Researcher: How does a small helical binder grip a site made mostly of loops, where aromatic rings sit among charged side chains and exposed backbone? The target is a DUF2513 domain-containing protein from Salinicoccus.

Target sequence: MHYSYDRNLEYKILYNVKHQLFPYPNTSMAEYDIRTVDFHMKLMEQKGLITLTPFDYDFYYSNIELTDAGETLLAEKAS

Starting minibinder: SEEEELLRELAKRVIRKMDPKVKDPEAEIEEIIREGEGEFEGMASFIKKKYGEKYAMHAKVLGPILYRLVKLQ

Co-folded model of the target and the binder:
Amino acid sequence: MHYSYDRNLEYKILYNVKHQLFPYPNTSMAEYDIRTVDFHMKLMEQKGLITLTPFDYDFYYSNIELTDAGETLLAEKAS
Amino acid sequence: SEEEELLRELAKRVIRKMDPKVKDPEAEIEEIIREGEGEFEGMASFIKKKYGEKYAMHAKVLGPILYRLVKLQ
Repeated sequence: MHYSYDRNLEYKILYNVKHQLFPYPNTSMAEYDIRTVDFHMKLMEQKGLITLTPFDYDFYYSNIELTDAGETLLAEKAS
Repeated sequence: SEEEELLRELAKRVIRKMDPKVKDPEAEIEEIIREGEGEFEGMASFIKKKYGEKYAMHAKVLGPILYRLVKLQ
């Protein structure tokens, strides 16, 4: 499946990571297919916005943190 | 739907990890949803009660998976 990058979903991911709304993905993103959310999370890790700690399951991570770049982007979108 | 099937299979994997001897993980999914009345806190409470804190990380993902399944119907 080929997805365009959704900046609203990017913002939701940053927001939910900042506020420790774990585990991911959570119900606040239920309007997005879980594969779409995971696609964004993986791209955001590649972009240096978040870090993902995998464990035993697809789509869900044992830990997700904002990098400094992720914090900066979240602050920019909130203003 | 395809997403629903993916989440259902994932939920079964979590259940098997927490209880490798389970005979019917589909029936376990149905039980958790029924006992929690499809509400996140009810299902989370039932999972914690049944599986204890030994499986805390695994139990933490099962609730969200099932709640998302309930919302998708």

Modeller: Every structure and outcome here is a computer prediction, with nothing measured at the bench. Swapped residues always belong to the binder, and the residues they touch belong to the target.

Researcher: The first trial combines L10D, P64S and R68Q. L10 rests on target Y57 and Y60, P64 grazes Y60, and R68 touches I34 and hydrogen-bonds to the Y32 backbone. Would this be preferred over the start?

Modeller: No, predicted binding is far weaker, with no reliable pose. A charge against aromatic rings or a lost backbone bond could be responsible.

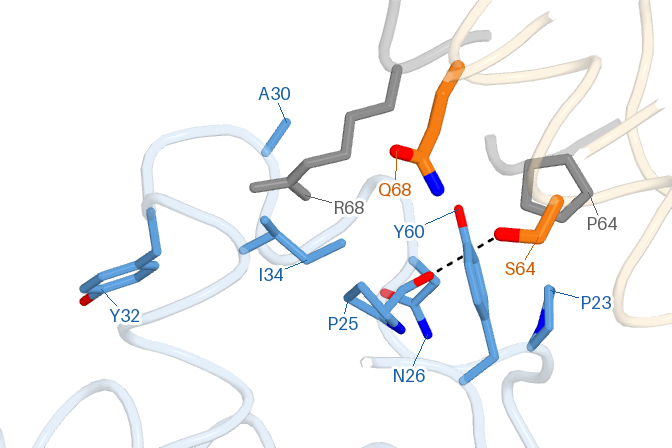
R68Q and P64S near target Y32, I34 and Y60, with old side chains gray, new ones orange and target residues blue. In every panel, a dashed line is a polar contact in that particular model; the text follows the consensus of the predictions, so the two can differ.

Researcher: M57 lies against target F55 and S62. Does M57R retain, exceed or fall short of the starting binding?

Modeller: It is predicted to exceed it, and is carried forward. R57 keeps F55 and forms a salt bridge with D56, while binder F40 gains target F22 and P23. A long, charged side chain may suit this partly polar spot.

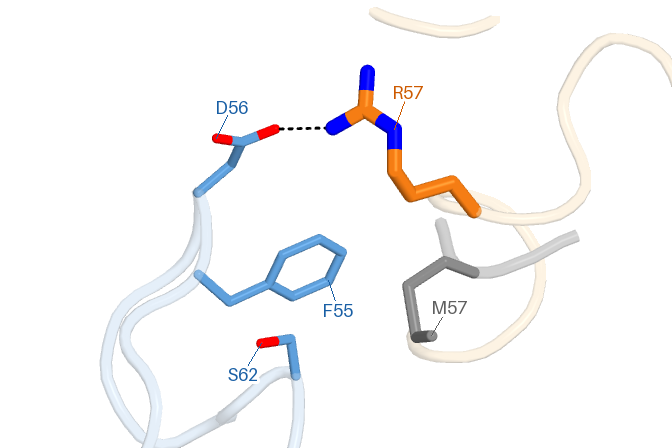
M57R beside target F55, D56 and S62.

Researcher: L7 touches target I34, and Y67 touches F22 and T27. With L7Q and Y67V, does binding drop?

Modeller: Yes, modelled binding drops. Q7 only grazes I34 and Y60, and V67 keeps just T27, so lost nonpolar contact is a likely cause.

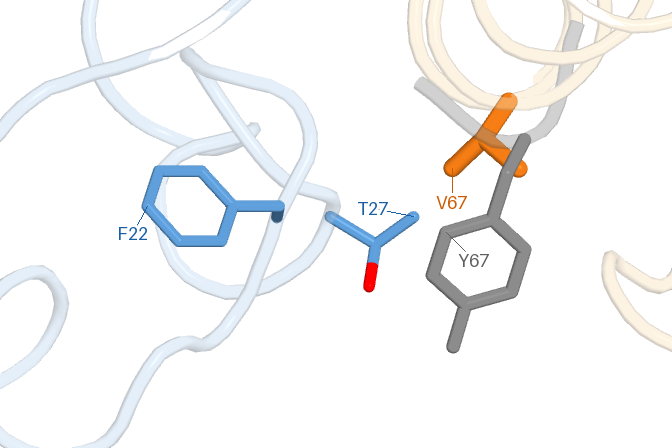
Y67V beside target F22 and T27.

Researcher: V61 nestles among target Y24, F55, Y57 and Y60. R68 touches I34 and bonds to the backbone of N26, M29 and Y32. Do V61M and R68V improve binding?

Modeller: No, predicted binding is much worse, with no dependable pose. Methionine may crowd the rings, and valine's side chain cannot supply arginine's hydrogen bonds.

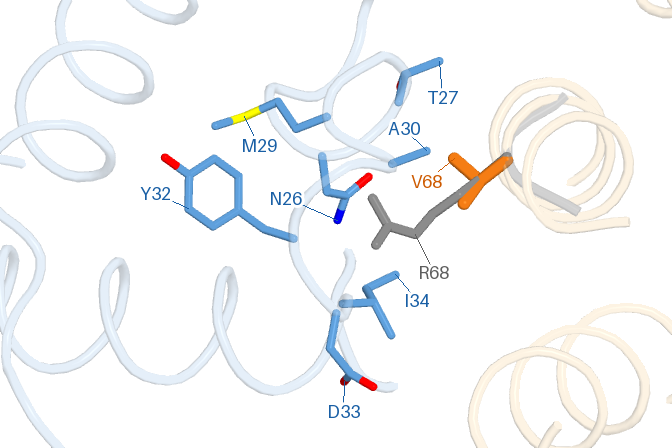
R68V overlaid on the earlier pose, near target N26, M29 and Y32.

Researcher: E2 forms a salt bridge with target R35, and F40 contacts F22, P23 and T27. Is it fair to say E2L with F40Y outperforms the best design so far?

Modeller: No, it is predicted to underperform badly. L2 touches R35 without the charge pairing, and Y40 merely brushes P23. Binder R68 also loses backbone bonds, and any of these losses might matter.

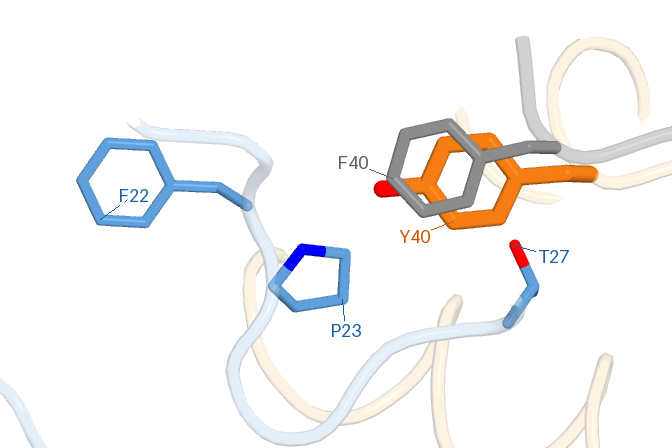
F40Y beside target F22, P23 and T27.

Researcher: E3 sits against target D33, a like charge, and bonds to the I34 backbone. L10 rests on Y57 and Y60, and K17 grazes Y57. Would E3L, L10K and K17R together be preferred?

Modeller: No, the best design so far is expected to bind far better. The variant has no convincing placement, so contacts cannot explain why, though charge at position 10 is a suspect.

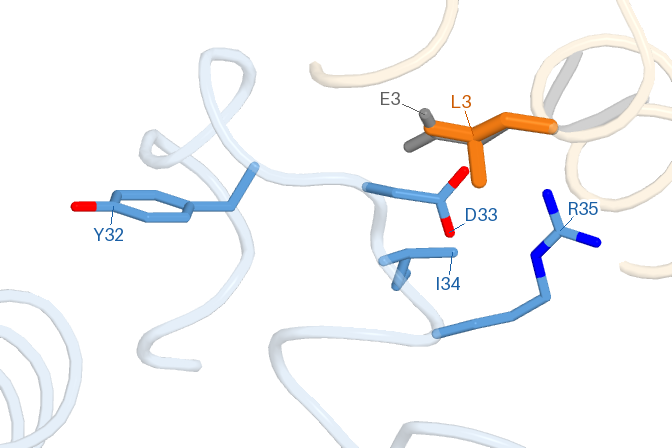
E3L overlaid on the earlier pose, near target D33 and I34.

Researcher: L10D, K60Q and R68N replace the leucine on target Y57 and Y60, a lysine brushing Y24 and S62, and the backbone-binding arginine. Does binding match, exceed or fall short of the best design so far?

Modeller: It falls far short in the prediction, without a settled pose. Positions 10 and 68 are again plausible causes, but their effects cannot be separated.

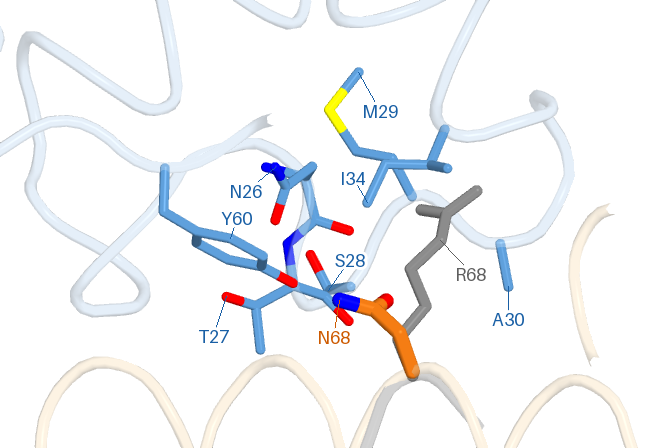
R68N overlaid on the earlier pose, near target N26, M29 and I34.

Researcher: K17 grazes target Y57, F40 meets F22, P23 and T27, and V61 sits in the aromatic cluster. Does binding drop with K17L, F40V and V61Y?

Modeller: Yes, computed binding drops steeply, and no trustworthy pose emerges. Tyrosine may be too large at 61, or valine too short at 40.

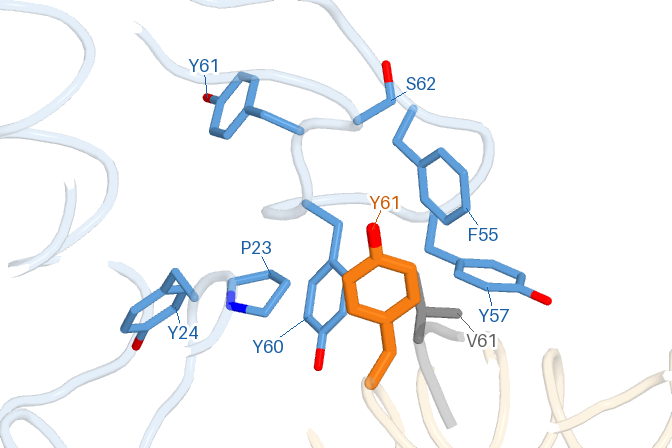
V61Y among target Y24, F55, Y57 and Y60.

Researcher: E3 contacts target D33 and I34, L10 contacts Y57 and Y60, and K71 skims A30. Do E3R, L10D and K71Q improve binding?

Modeller: No, they make predicted binding far worse, leaving the pose uncertain. Arginine could complement D33, but aspartate beside the tyrosines may outweigh any benefit.

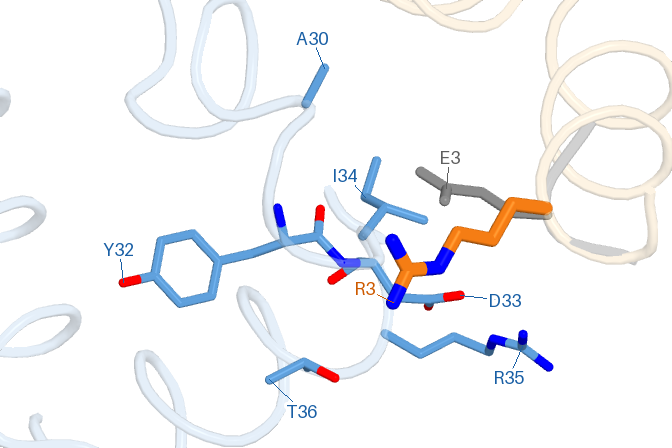
E3R overlaid on the earlier pose, near target D33, I34 and R35.

Researcher: H58 lies against target Y57 and hydrogen-bonds to it. Does H58Y alone outperform the best design so far?

Modeller: No, it is predicted to underperform severely, with no credible pose. The larger ring probably cannot reproduce histidine's fit and bonding geometry.

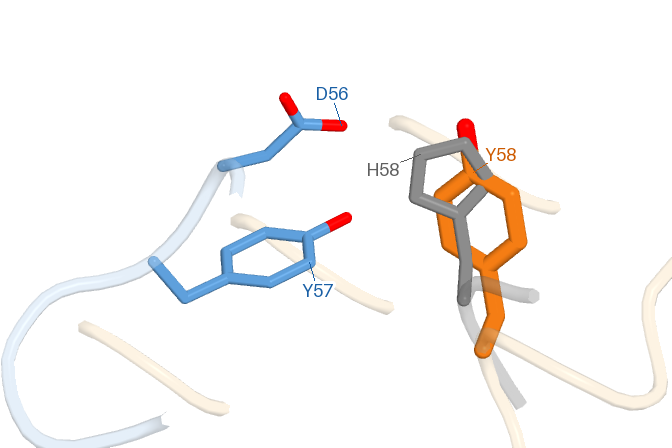
H58Y overlaid on the earlier pose, near target D56 and Y57.

Researcher: V14 touches target Y57, F40 meets F22, P23 and T27, and R68 holds the loop backbone. Would a variant with V14A, F40Y and R68L be preferred?

Modeller: No, its modelled binding is far weaker. A14 keeps Y57, but Y40 has no lasting contact and L68 only leans on A30. Losing the ring contacts and backbone bonds probably hurts.

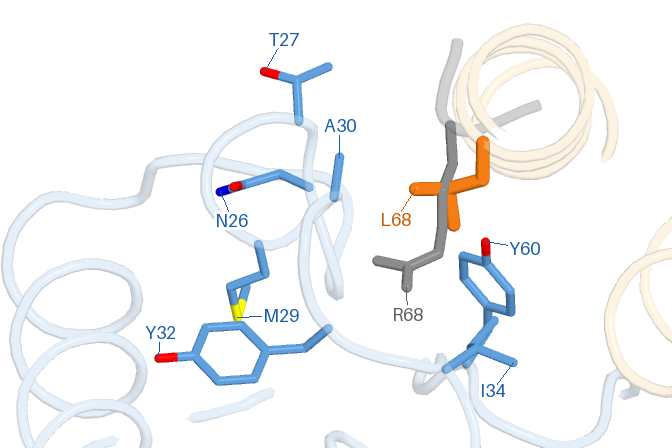
R68L near target N26, M29, A30 and Y32.

Researcher: V14 touches target Y57, I65 touches Y60, and K21, in a binder loop, has no steady partner. With V14M, K21N and I65T, is binding retained, exceeded or reduced?

Modeller: Exceeded by a wide predicted margin, and all three swaps stay. M14 spans Y57 and Y60, T65 hydrogen-bonds to Y60, and N21 remains unengaged. Broader ring coverage and new polar bonds may both help, though neither is isolated.

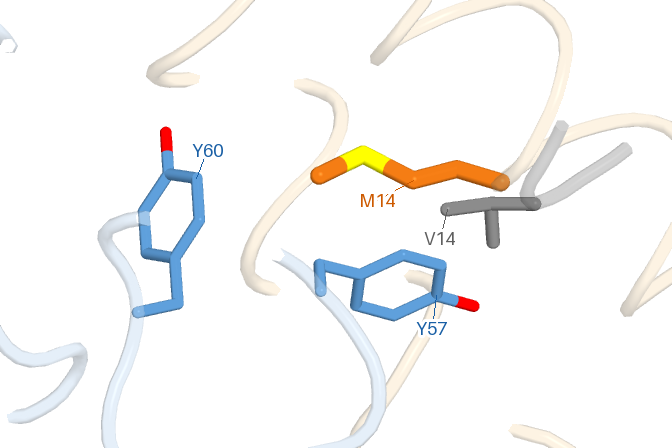
V14M beside target Y57 and Y60.

Researcher: R13 touches target Y57 and bonds to the D56 backbone, while P64 now rests on P23. Is it true that R13K with P64A outperforms the best design so far?

Modeller: Yes, it is predicted to bind better, and both are kept. Each new residue makes only glancing contact, so local contacts do not explain the gain. The binder may settle differently, since its K17 gains target Y57 and its R57 gains F22 and the S62 backbone.

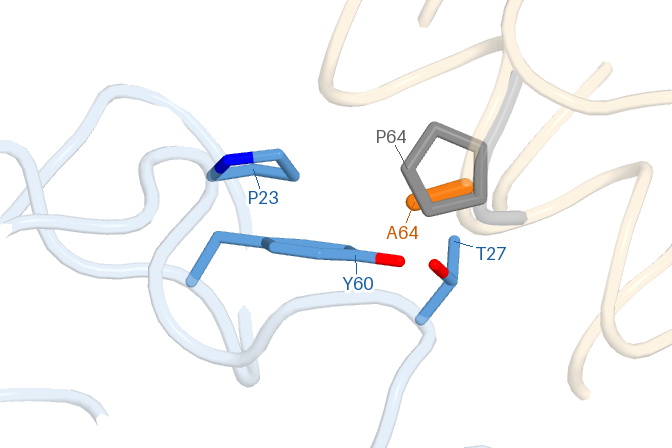
P64A near target P23, T27 and Y60.

Researcher: A64 skims target P23, T27 and Y60, and T65 hydrogen-bonds to Y60. Do A64W and T65A make binding drop?

Modeller: Yes, sharply, in the prediction. W64 presses on P23 and T27, while A65 touches Y60 without bonding. The lost bonds, the added bulk or both may be responsible.

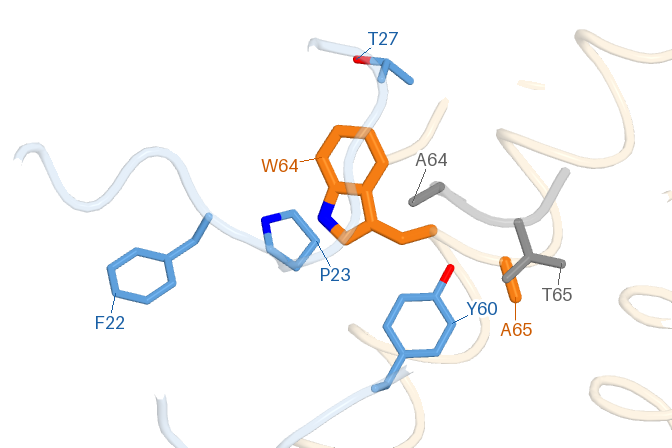
A64W and T65A near target P23, T27 and Y60.

Researcher: R57 now contacts target F22 and S62, including the S62 backbone. Does R57E improve binding?

Modeller: No, the predicted effect is roughly neutral. E57 keeps F22. Positive charge therefore seems unnecessary in this design, where the earlier bridge to target D56 is already absent.

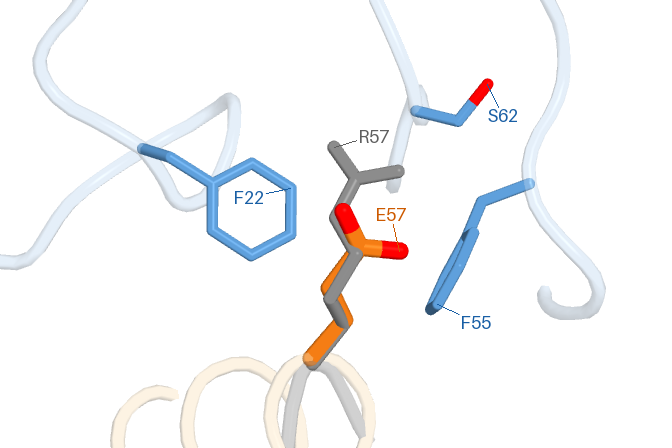
R57E near target F22, F55 and S62.

Researcher: E3 sits against target D33, and L6 against R35 and F59. Would E3F with L6E be preferred?

Modeller: No, the best design so far is expected to bind better. F3 touches D33, I34 and R35, while E6 keeps F59 and pairs with R35. Binder E2 loses its own bridge to R35, so the new pairing may simply displace a useful one.

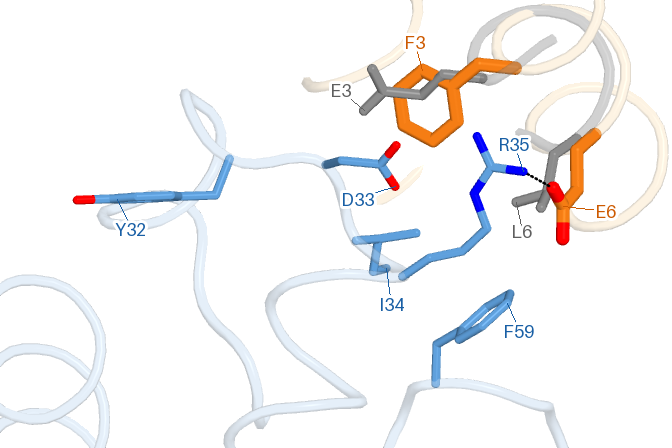
E3F and L6E near target D33, R35 and F59.

Researcher: M14, K17 and H58 all touch target Y57. M14 also reaches Y60, and H58 touches F55 and bonds to D56 and Y57. Do M14G, K17L and H58N retain, exceed or fall short of current binding?

Modeller: Computed binding falls far short. All three replacements only brush the target, which suggests that the grip around Y57 is largely dismantled.

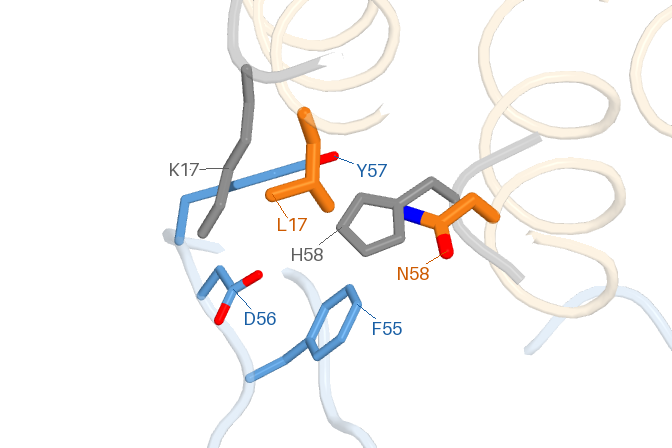
H58N and K17L near target F55, D56 and Y57.

Researcher: M14 spans target Y57 and Y60, G38 has no steady partner, and R57 meets F22 and S62. With M14V, G38K and R57M, does binding drop?

Modeller: Yes, predicted binding drops heavily. V14 loses Y60, K38 stays unengaged, and M57 touches F22, F55 and S62 without the backbone bond. The two reversions may cost contact, and replacing glycine could strain the binder's loop.

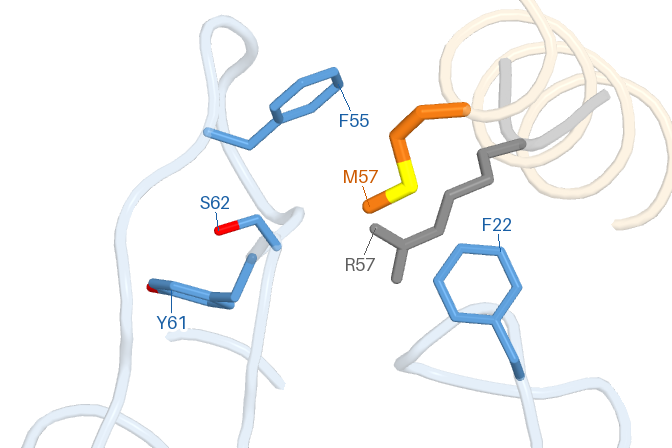
R57M near target F22, F55 and S62.

Researcher: L10 now rests on target Y60, and binder K60 on F22. Is it accurate to say L10Q with K60L outperforms the best design so far?

Modeller: No, modelled binding is on par, so neither is kept. Q10 bonds to the D58 backbone and touches F59, while L60 keeps F22. Glutamine's new contacts may compensate for leaving Y60.

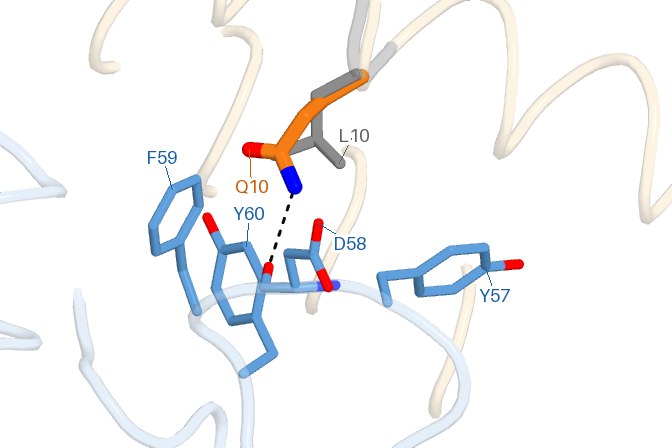
L10Q near target D58, F59 and Y60.

Researcher: Which design is best overall?

Modeller: The one carrying R13K, V14M, K21N, M57R, P64A and I65T. It is predicted to bind far better than the start, with a confidently modelled interface.

Final sequence: SEEEELLRELAKKMIRKMDPNVKDPEAEIEEIIREGEGEFEGMASFIKKKYGEKYARHAKVLGATLYRLVKLQ

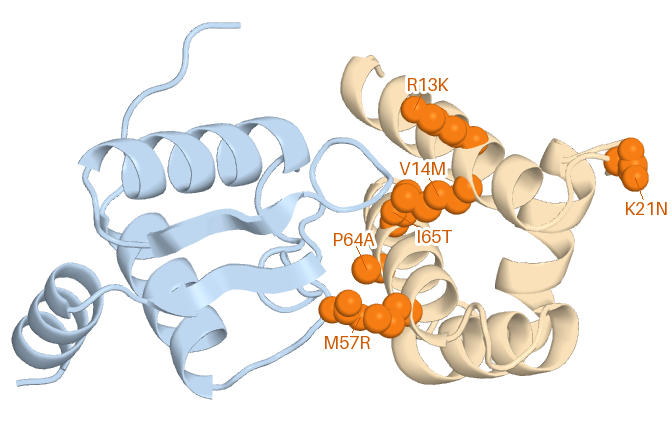
The final complex, with the target pale blue, the binder pale orange and side chains that differ from the start as orange spheres.

Researcher: What does this target want from a binder?

Modeller: The predictions favor a close fit around target F55, Y57 and Y60: flexible methionine at binder position 14, histidine at 58, compact valine at 61 and hydrogen-bonding threonine at 65. Around these, they favor binder R68 holding the target's loop backbone, F40 against P23 and T27, E2 paired with R35, and a small residue at 64. Position 57 accepts arginine or glutamate, and position 10 leucine or glutamine.

They disfavor tyrosine at 58 most clearly. The other cautions come from combined swaps and are less certain: avoid charge at 10, extra bulk at 61 or 64, shorter side chains at 14, 67 or 68, and replacing F40.